The target was holo-[acyl-carrier-protein] synthase.

Target sequence: MHRETETPDTPEKRAQTSRREFTVPGVGVDVVDCARMKLALTRSPGIRKRLFTPDEIAYCEKYRFYERHYAARWAAKEAVCKALGCGLLQWNGVEVLREPRRAPTVRIFGKIEAFATAVGVDQSDLYISITHSELSAVAVCTIRSGEEPVLLPPSPGR

Starting minibinder sequence: HEPTPEELRAEIRELARRVLAGMPGEVQRRANAEAVRDFLKKQTDKESLREMIEILRMLVETYGP

Co-folded model of the target and the binder:
Amino acid sequence: MHRETETPDTPEKRAQTSRREFTVPGVGVDVVDCARMKLALTRSPGIRKRLFTPDEIAYCEKYRFYERHYAARWAAKEAVCKALGCGLLQWNGVEVLREPRRAPTVRIFGKIEAFATAVGVDQSDLYISITHSELSAVAVCTIRSGEEPVLLPPSPGR
Amino acid sequence: HEPTPEELRAEIRELARRVLAGMPGEVQRRANAEAVRDFLKKQTDKESLREMIEILRMLVETYGP
């Protein structure tokens, strides 16, 4: 009568562990003006290394309209940081991964990863969506709550 | 009419304060305030201070509470 059946590695245990242990905003949105980004990059070339990873810089510099790609990545980084509440820790601790044939994703490192861990957010909880035009880039980040368990464990047998 | 390093540091503190005012929760604000202090402790050159100001100005304009 005291406890319900407890089994290790159950979906309930994992969902319960990832559920509601953190108080973060859970959603972040940002809009970045492409011309303003271009101006900032022109006036202060050093901000590339302060804001972006080497891989992000290499990706963006391939394009004629590089400022749109930088704006998109900045918007995504800001959206992630707003969702976590950690916008000033380390901007290049959020990396946008863009494959030509796939939707963009993010990885977190360093101080951002440490902060996320401390508030109970895992790398796999971060979801982004990005769109841009010649004028602006918009990004949204959501943090998936533990409300939707993802595991399909094999039956442990009896 | 060029600002001194001390004037640039003061501007960074003020801009960061404005960005932090829109952040949720005490844990988040404390962690971000420490990041600003760590940056300022490193005795960065004037160019690095100006880069940070440019970034923070963008954040103040686009960062929503």
């Amino acid at each position: 009568m005291h406890r319900e059946t407890e089994t290790p590695d159950t979906p309930e245990k994992r969902a319960q562990t990832s559920r509601r242990e953190f108080t973060v905003p859970g959603v972040g949105v940002d809009v970045v003006d492409c011309a303003r980004m271009k101006l900032a990059l022109t006036r202060s070339p050093g901000i590339r290394k302060r804001l972006f990873t080497p891989d992000e810089i290499a990706y963006c510099e391939k394009y004629r309209f590089y400022e749109r790609h930088y704006a998109a990545r900045w918007a995504a980084k800001e959206a992630v940081c707003k969702a976590l509440g950690c916008g000033l820790l380390q901007w290049n601790g959020v990396e946008v991964l863009r494959e030509p044939r796939r939707a963009p994703t993010v990885r977190i490192f360093g101080k951002i990863e440490a902060f996320a861990t401390a508030v109970g957010v895992d790398q796999s909880d971060l979801y982004i969506s990005i769109t841009h035009s010649e004028l602006s880039a918009v990004a949204v980040c959501t943090i998936r709550s533990g409300e939707e368990p993802v595991l399909l464990p094999p039956s442990p047998g009896r | 009419h060029e600002p001194t390093p001390e004037e640039l540091r003061a501007e960074i503190r003020e801009l960061a304060r404005r960005v932090l005012a829109g952040m949720p929760g005490e844990v988040q604000r404390r962690a971000n305030a420490e990041a600003v202090r760590d940056f300022l402790k490193k005795q960065t050159d004037k160019e690095s201070l100006r880069e940070m100001i440019e970034i923070l100005r963008m954040l103040v304009e686009t960062y929503g509470p």

All structures were computed, and each effect was inferred by comparing predicted interfaces rather than measured.

## Variant 1

In the A33L/E61Q/T62K variant, the predicted association with the target was stronger than in the starting design. On binder helix 3, T62 had made a backbone hydrogen bond to target K82, whereas K62 formed a salt bridge with target D30. Q61 replaced a salt bridge to target R36 with a hydrogen bond, and position 33 on helix 2 stayed out of contact. The new charge pair plausibly helped, although it was not tested alone. This variant became the reference, the best design so far, on which further mutations were made.

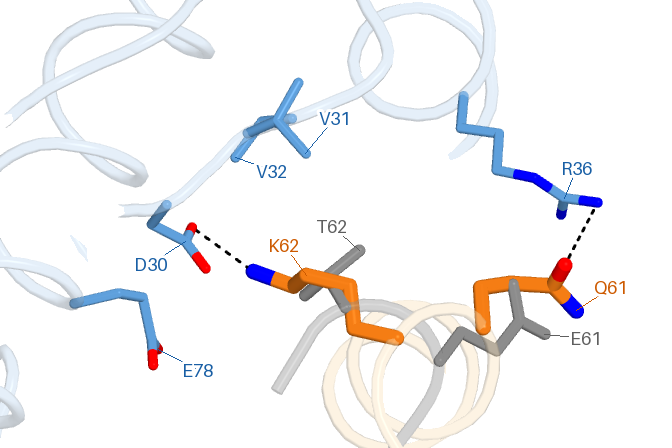
T62K and E61Q near target D30, R36 and E78, with old side chains in gray, new ones in orange and target residues in blue. Only one of the repeated predictions is pictured each time, with dashes for its possible hydrogen bonds; the text follows the consensus of the predictions, so the two can differ.

## Variant 2

P5K/N32F/K42E/G64A was predicted to favor complex formation, and all four mutations were carried forward. Only binder position 32, on helix 2, contacted the target consistently. Asparagine there had hydrogen-bonded to the backbone of target L88 and L89; phenylalanine instead lay against target W91, which binder A35 now also reached. Burial of this tryptophan may have outweighed the lost hydrogen bonds, though the other mutations could have contributed.

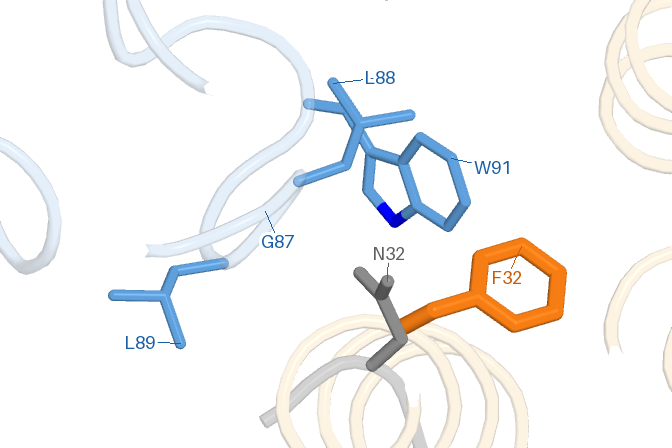
N32F beside target G87, L88, L89 and W91.

## Variant 3

Once A31K was made, the modelled interaction was undermined, so the reference stood. On helix 2, alanine had fitted against target G87 and L89. Lysine kept L89 and reached target F115, but binder F32, A35 and V36 all lost contact with target W91. The longer side chain may have displaced the helix from the tryptophan.

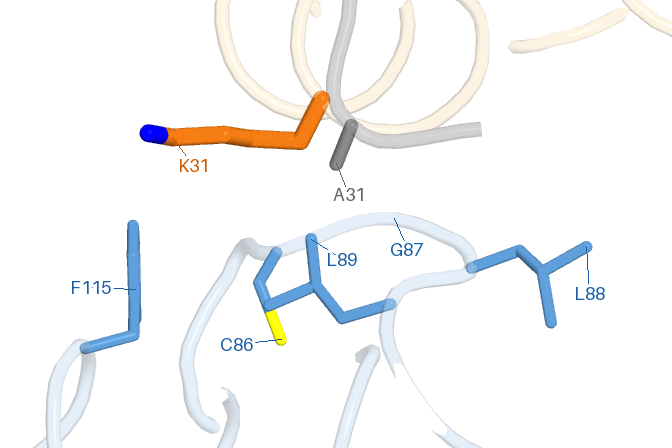
A31K with target G87, L89 and F115.

## Variant 4

With A31G/K62H in place, predicted binding was far weaker than for the reference, and neither mutation was kept. Binder G31 only grazed the target loop that alanine had rested on. Binder H62 hydrogen-bonded to target D30 but lacked the lysine's salt bridges to target D30 and E78. Histidine is shorter and mostly uncharged, while glycine destabilizes helices, so either mutation could have been costly.

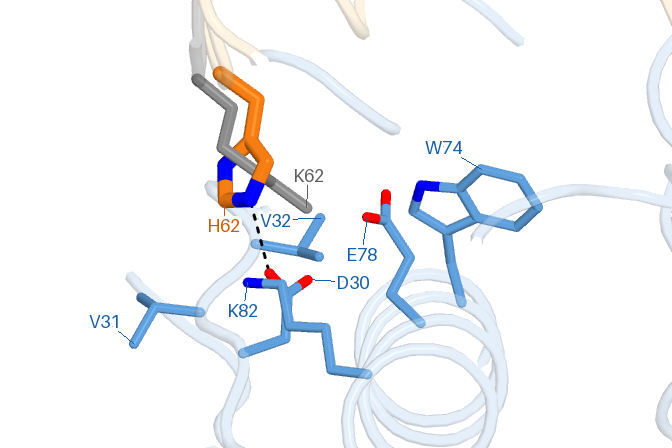
K62H near target D30, E78 and K82.

## Variant 5

Q43Y gave essentially no change in predicted binding and was not adopted. In the loop between binder helices 2 and 3, glutamine had made no stable contact, whereas tyrosine leaned against target R50. Binder I55 meanwhile lost its contact with R50, so the gains and losses may have cancelled.

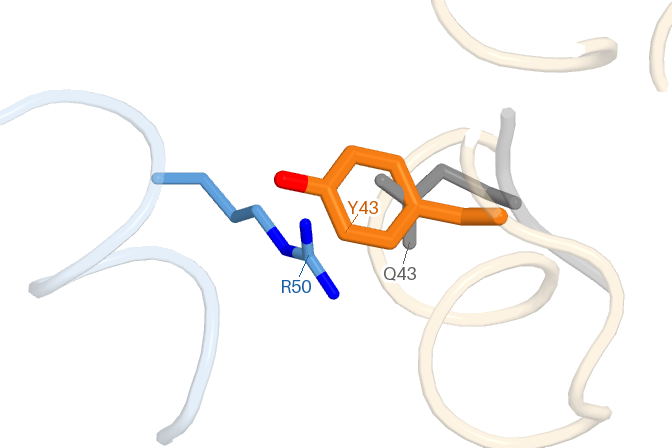
Q43Y beside target R50.

## Variant 6

In the V27K/E54Y variant, the predicted association was far weaker than in the reference, and the pair was discarded. V27 on helix 2 had touched target F22, and E54 on helix 3 had formed a salt bridge with target R43. Tyrosine cannot supply that charge, but the variant could not be placed reliably on the target, leaving the cause uncertain.

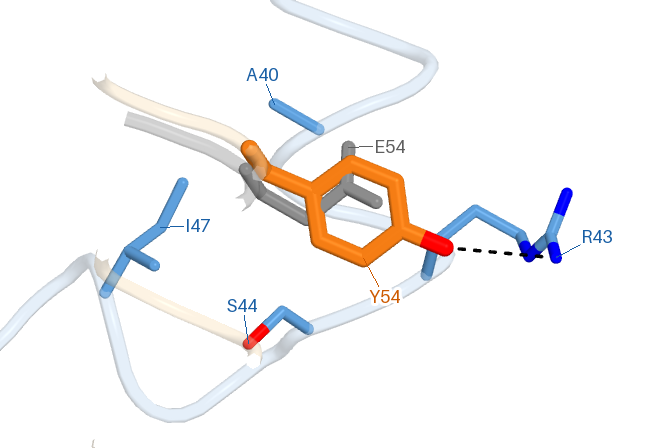
E54Y with target A40, R43, S44 and I47.

## Variant 7

A31F/R50Y/Q61M/K62R was predicted to disfavor complex formation and was set aside. Binder R62 preserved the salt bridges to target D30 and E78, binder M61 still lay against target R36, and binder position 50 remained peripheral. F31 exchanged target G87 for C86 and F115, while binder V36 lost target W91. The resemblance to A31K suggested, without proving, that bulk at position 31 was unfavorable.

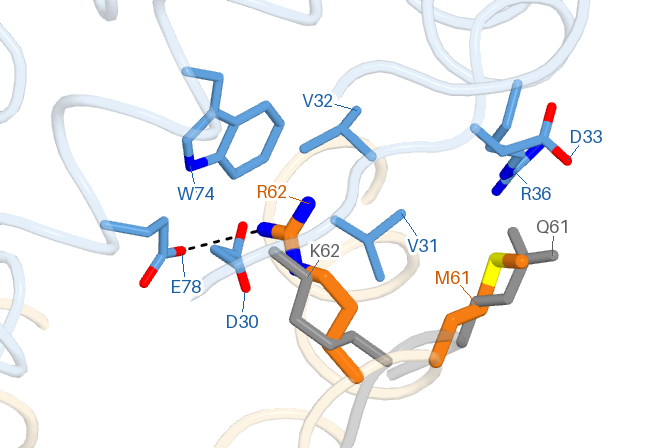
K62R and Q61M near target D30, R36 and E78.

## Variant 8

Once L33A was made, the computed interaction was weakened, and leucine was retained. This reversion isolated a mutation from the first variant, yet neither residue at this helix 2 position touched the target consistently. The contacts did not explain the result; an effect on the binder's own packing was one possibility.

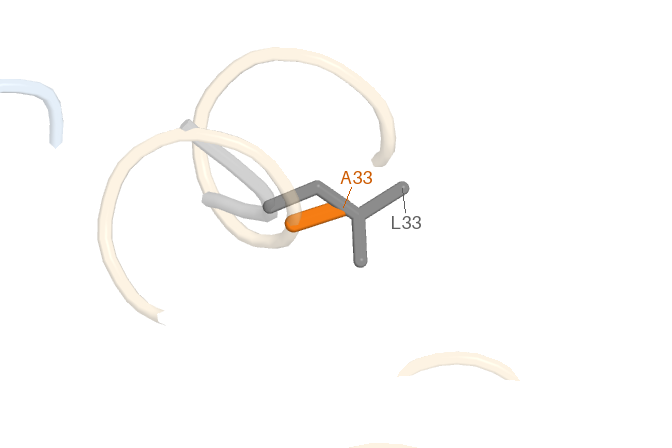
L33A, with no target residue near enough to be drawn.

## Variant 9

With M52L in place, predicted binding was stronger than for the reference, which this variant replaced. Both side chains on helix 3 lay against target W91. Elsewhere, binder E34 gained a salt bridge to target K111, and binder Q43 took the place of I55 against target R50. The branched, less flexible leucine may have seated the helices more favorably around the tryptophan.

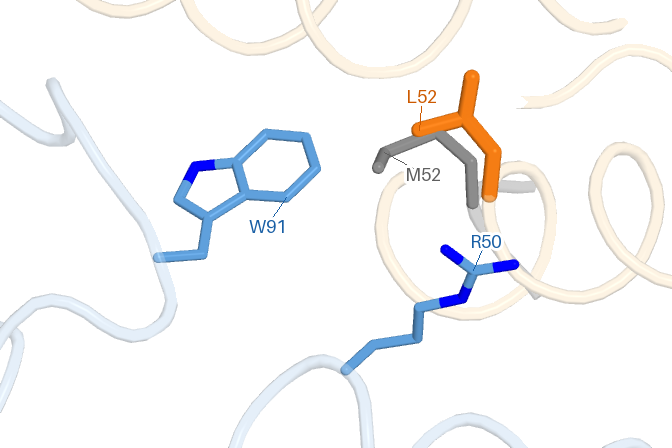
M52L beside target R50 and W91.

## Variant 10

E51W gave a far worse predicted binder and was rejected. On helix 3, glutamate had rested on target G46 and I47 and formed a salt bridge with target R50. Tryptophan touched all of these and target S44, but the charge pair was gone, and binder Q43 and S48 also lost their contacts with R50. Broader packing apparently could not replace the polar interactions around this arginine.

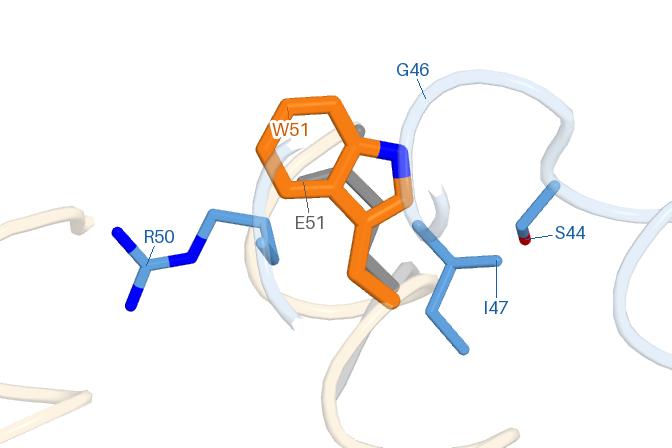
E51W with target S44, G46, I47 and R50.

## Variant 11

In the E34D/K62V variant, the modelled association was far weaker than in the reference, which was retained. On helix 2, the shorter D34 lost the salt bridge to target K111 despite keeping its charge. Binder V62 touched target W74 but gave up the salt bridges to target D30 and E78 and a hydrogen bond to the backbone of target V31. Charge pairs thus disappeared from both helices, and their separate costs were unresolved.

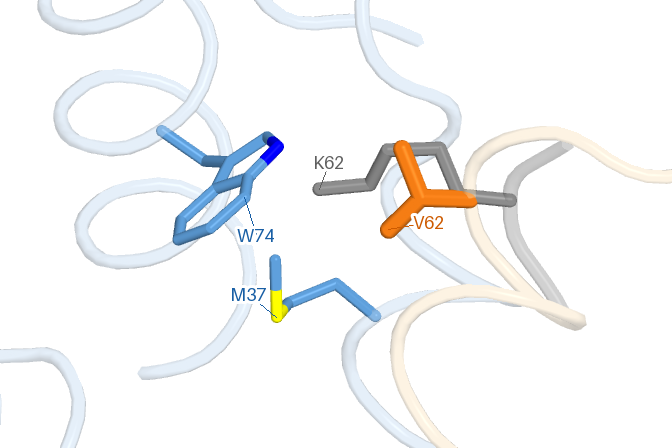
K62V near target M37 and W74, with the old binder laid onto the new pose.

## Variant 12

S48Q/I55Y was predicted to strongly disfavor complex formation and was dropped. On helix 3, S48 had hydrogen-bonded to target R50, and I55 had nestled among target I47, L51 and W91. A larger, more polar tyrosine might fit that hydrophobic patch poorly, but no dependable binding geometry emerged to confirm this.

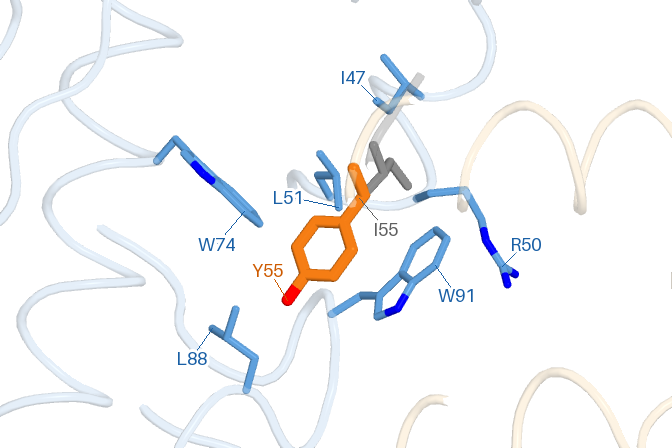
I55Y among target I47, L51, W74 and W91.

## Variant 13

Once A31M/E51Y was made, the predicted interaction was severely undermined, and the reference stayed unchanged. The binder's placement was too uncertain to assign new contacts. Methionine added bulk where alanine had met target G87 and L89, and tyrosine removed the charge paired with target R50, echoing A31K and E51W respectively.

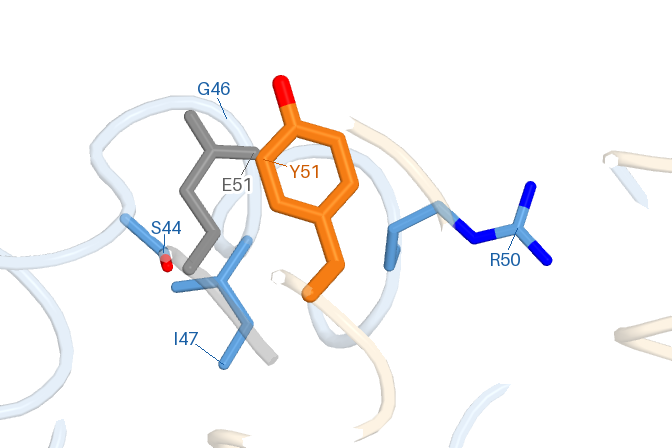
E51Y near target S44, G46, I47 and R50.

## Variant 14

With E34D/F39L/E51S in place, computed binding was far weaker than for the reference, and the set was not kept. Binder E34 had paired with target K111, while F39 on helix 2 and E51 on helix 3 had both engaged target R50. No reliable complex was obtained. Because serine is small, the result was compatible with a need for charge at position 51, although the accompanying mutations confounded that reading.

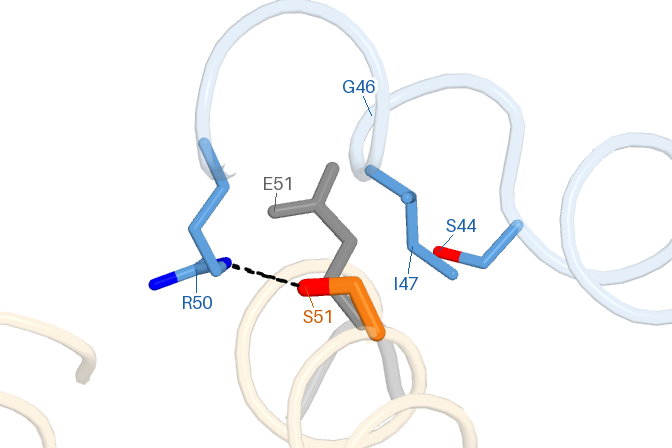
E51S with target S44, G46, I47 and R50.

## Variant 15

V27A/K41E/Q61P yielded a worse predicted binder and was discarded. Binder V27 had rested on target C86, which alanine only brushed, and binder position 41 remained out of contact. P61 still touched target R36 but lost the hydrogen bond to it, and neighboring K62 lost its bond to the backbone of target V31. Proline may have distorted the end of helix 3, and reduced packing at position 27 may also have mattered.

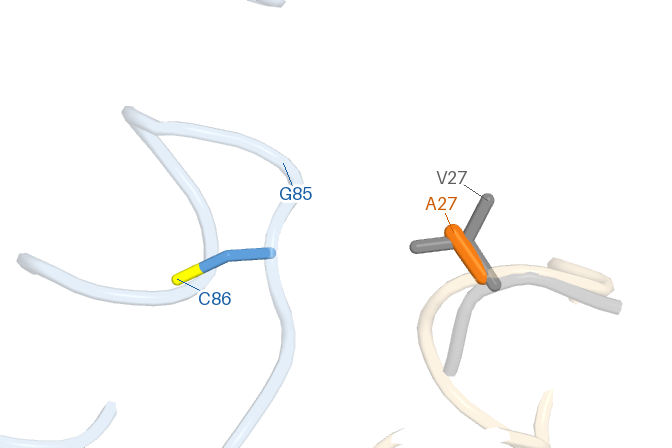
V27A beside target G85 and C86.

## Variant 16

In the A35F/E54D/I55W/M58F variant, the predicted association was far weaker than in the reference, and nothing was carried forward. Binder A35 and I55 had both contacted target W91, binder M58 had lain against target R36, M37, A40 and W74, and binder E54 had paired with target R43. Three new aromatic side chains may have overfilled the interface, but the variant's contacts could not be established.

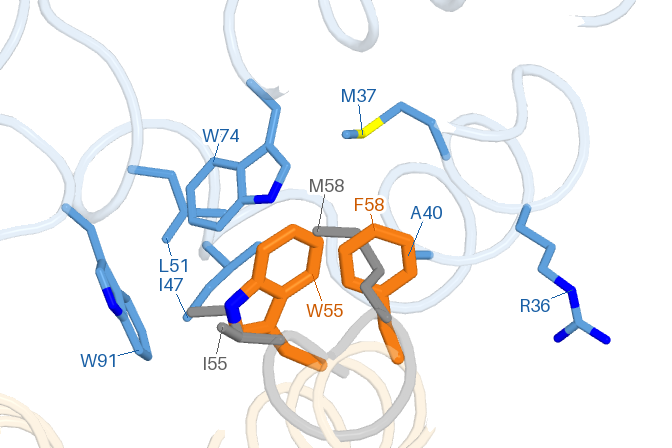
I55W and M58F among target M37, I47, L51, W74 and W91.

## Variant 17

Q28L/K62V was predicted to disfavor complex formation markedly and was rejected. Q28 on helix 2 had only skimmed target G85 and G87, whereas binder K62 had bridged target D30 and E78. The new arrangement was uncertain. A second large decline involving K62V pointed toward the lost charge, although that mutation was never made alone.

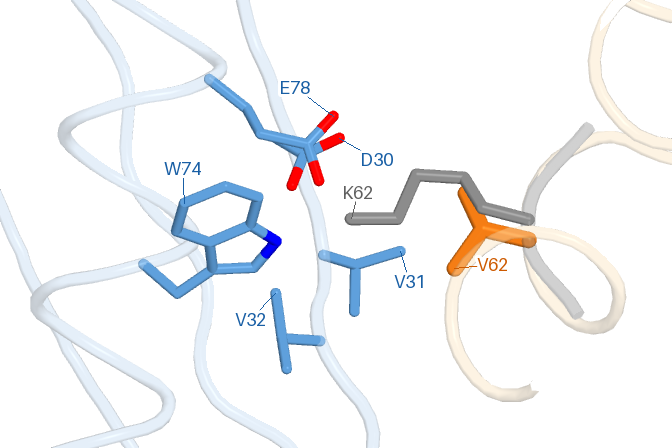
K62V near target D30, V31 and E78, with the variant laid onto the earlier design's pose.

## Variant 18

Once G25D/Q43G was made, the predicted interaction was strengthened, and both loop mutations were kept. Binder position 25 had no stable target contact before or after, and glycine gave up the contact between binder Q43 and target R50. However, binder E42 gained a salt bridge to that arginine, and binder F39 reached target W91. The altered loops may have let helix 2 settle more closely, though neither mutation could be credited alone.

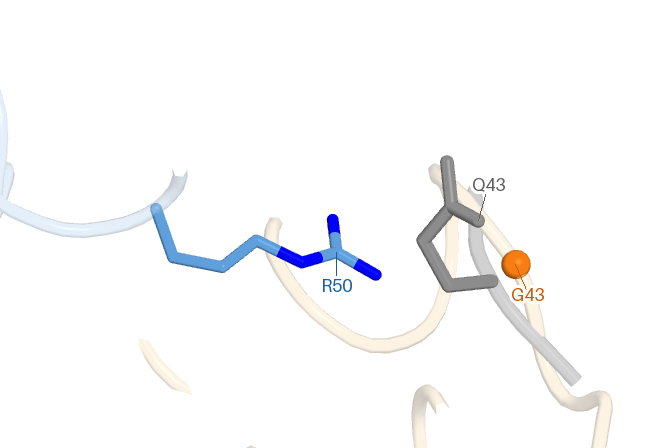
Q43G beside target R50.

## Final design and interface preferences

Variant 18 was the best design overall, with predicted binding far stronger than at the start. It carried P5K/G25D/N32F/A33L/K42E/Q43G/M52L/E61Q/T62K/G64A.

Final sequence: HEPTKEELRAEIRELARRVLAGMPDEVQRRAFLEAVRDFLKEGTDKESLRELIEILRMLVQKYAP

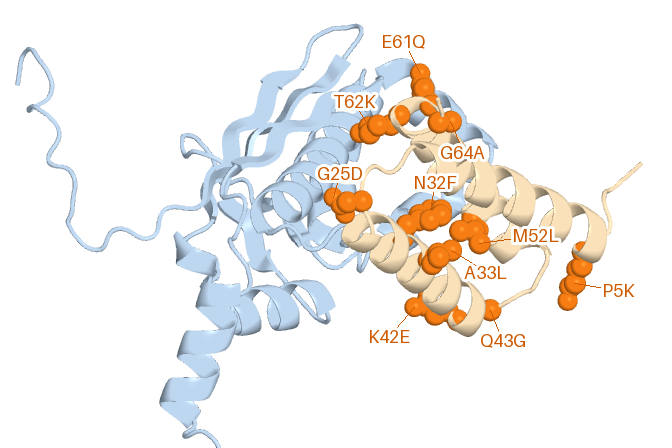
The final complex, with the target in pale blue, the binder in pale orange and side chains that differ from the start as orange spheres.

The predictions favored a binder that enclosed target W91 with hydrophobic side chains: F32, A35, V36 and F39 from helix 2, and L52, I55 and L59 from helix 3. Binder I55 and M58 extended this surface toward target I47, L51 and M37. Single mutations supported leucine over methionine at binder position 52, alanine over lysine at 31, and leucine over alanine at 33, outside the interface.

Around this center, the predictions favored complementary charges. Acidic binder residues met target K111 (through E34 and D38), target R50 (through E42 and E51), and target R36 and R43 (through E54), while a long, basic side chain at binder position 62 met target D30 and E78. They disfavored removing the charge at binder position 51 or 62 and enlarging position 31. On the less direct evidence of combined mutations, they also argued against aromatic residues at 55, a shorter acid at 34, and glycine at 31 or proline at 61 within the helices.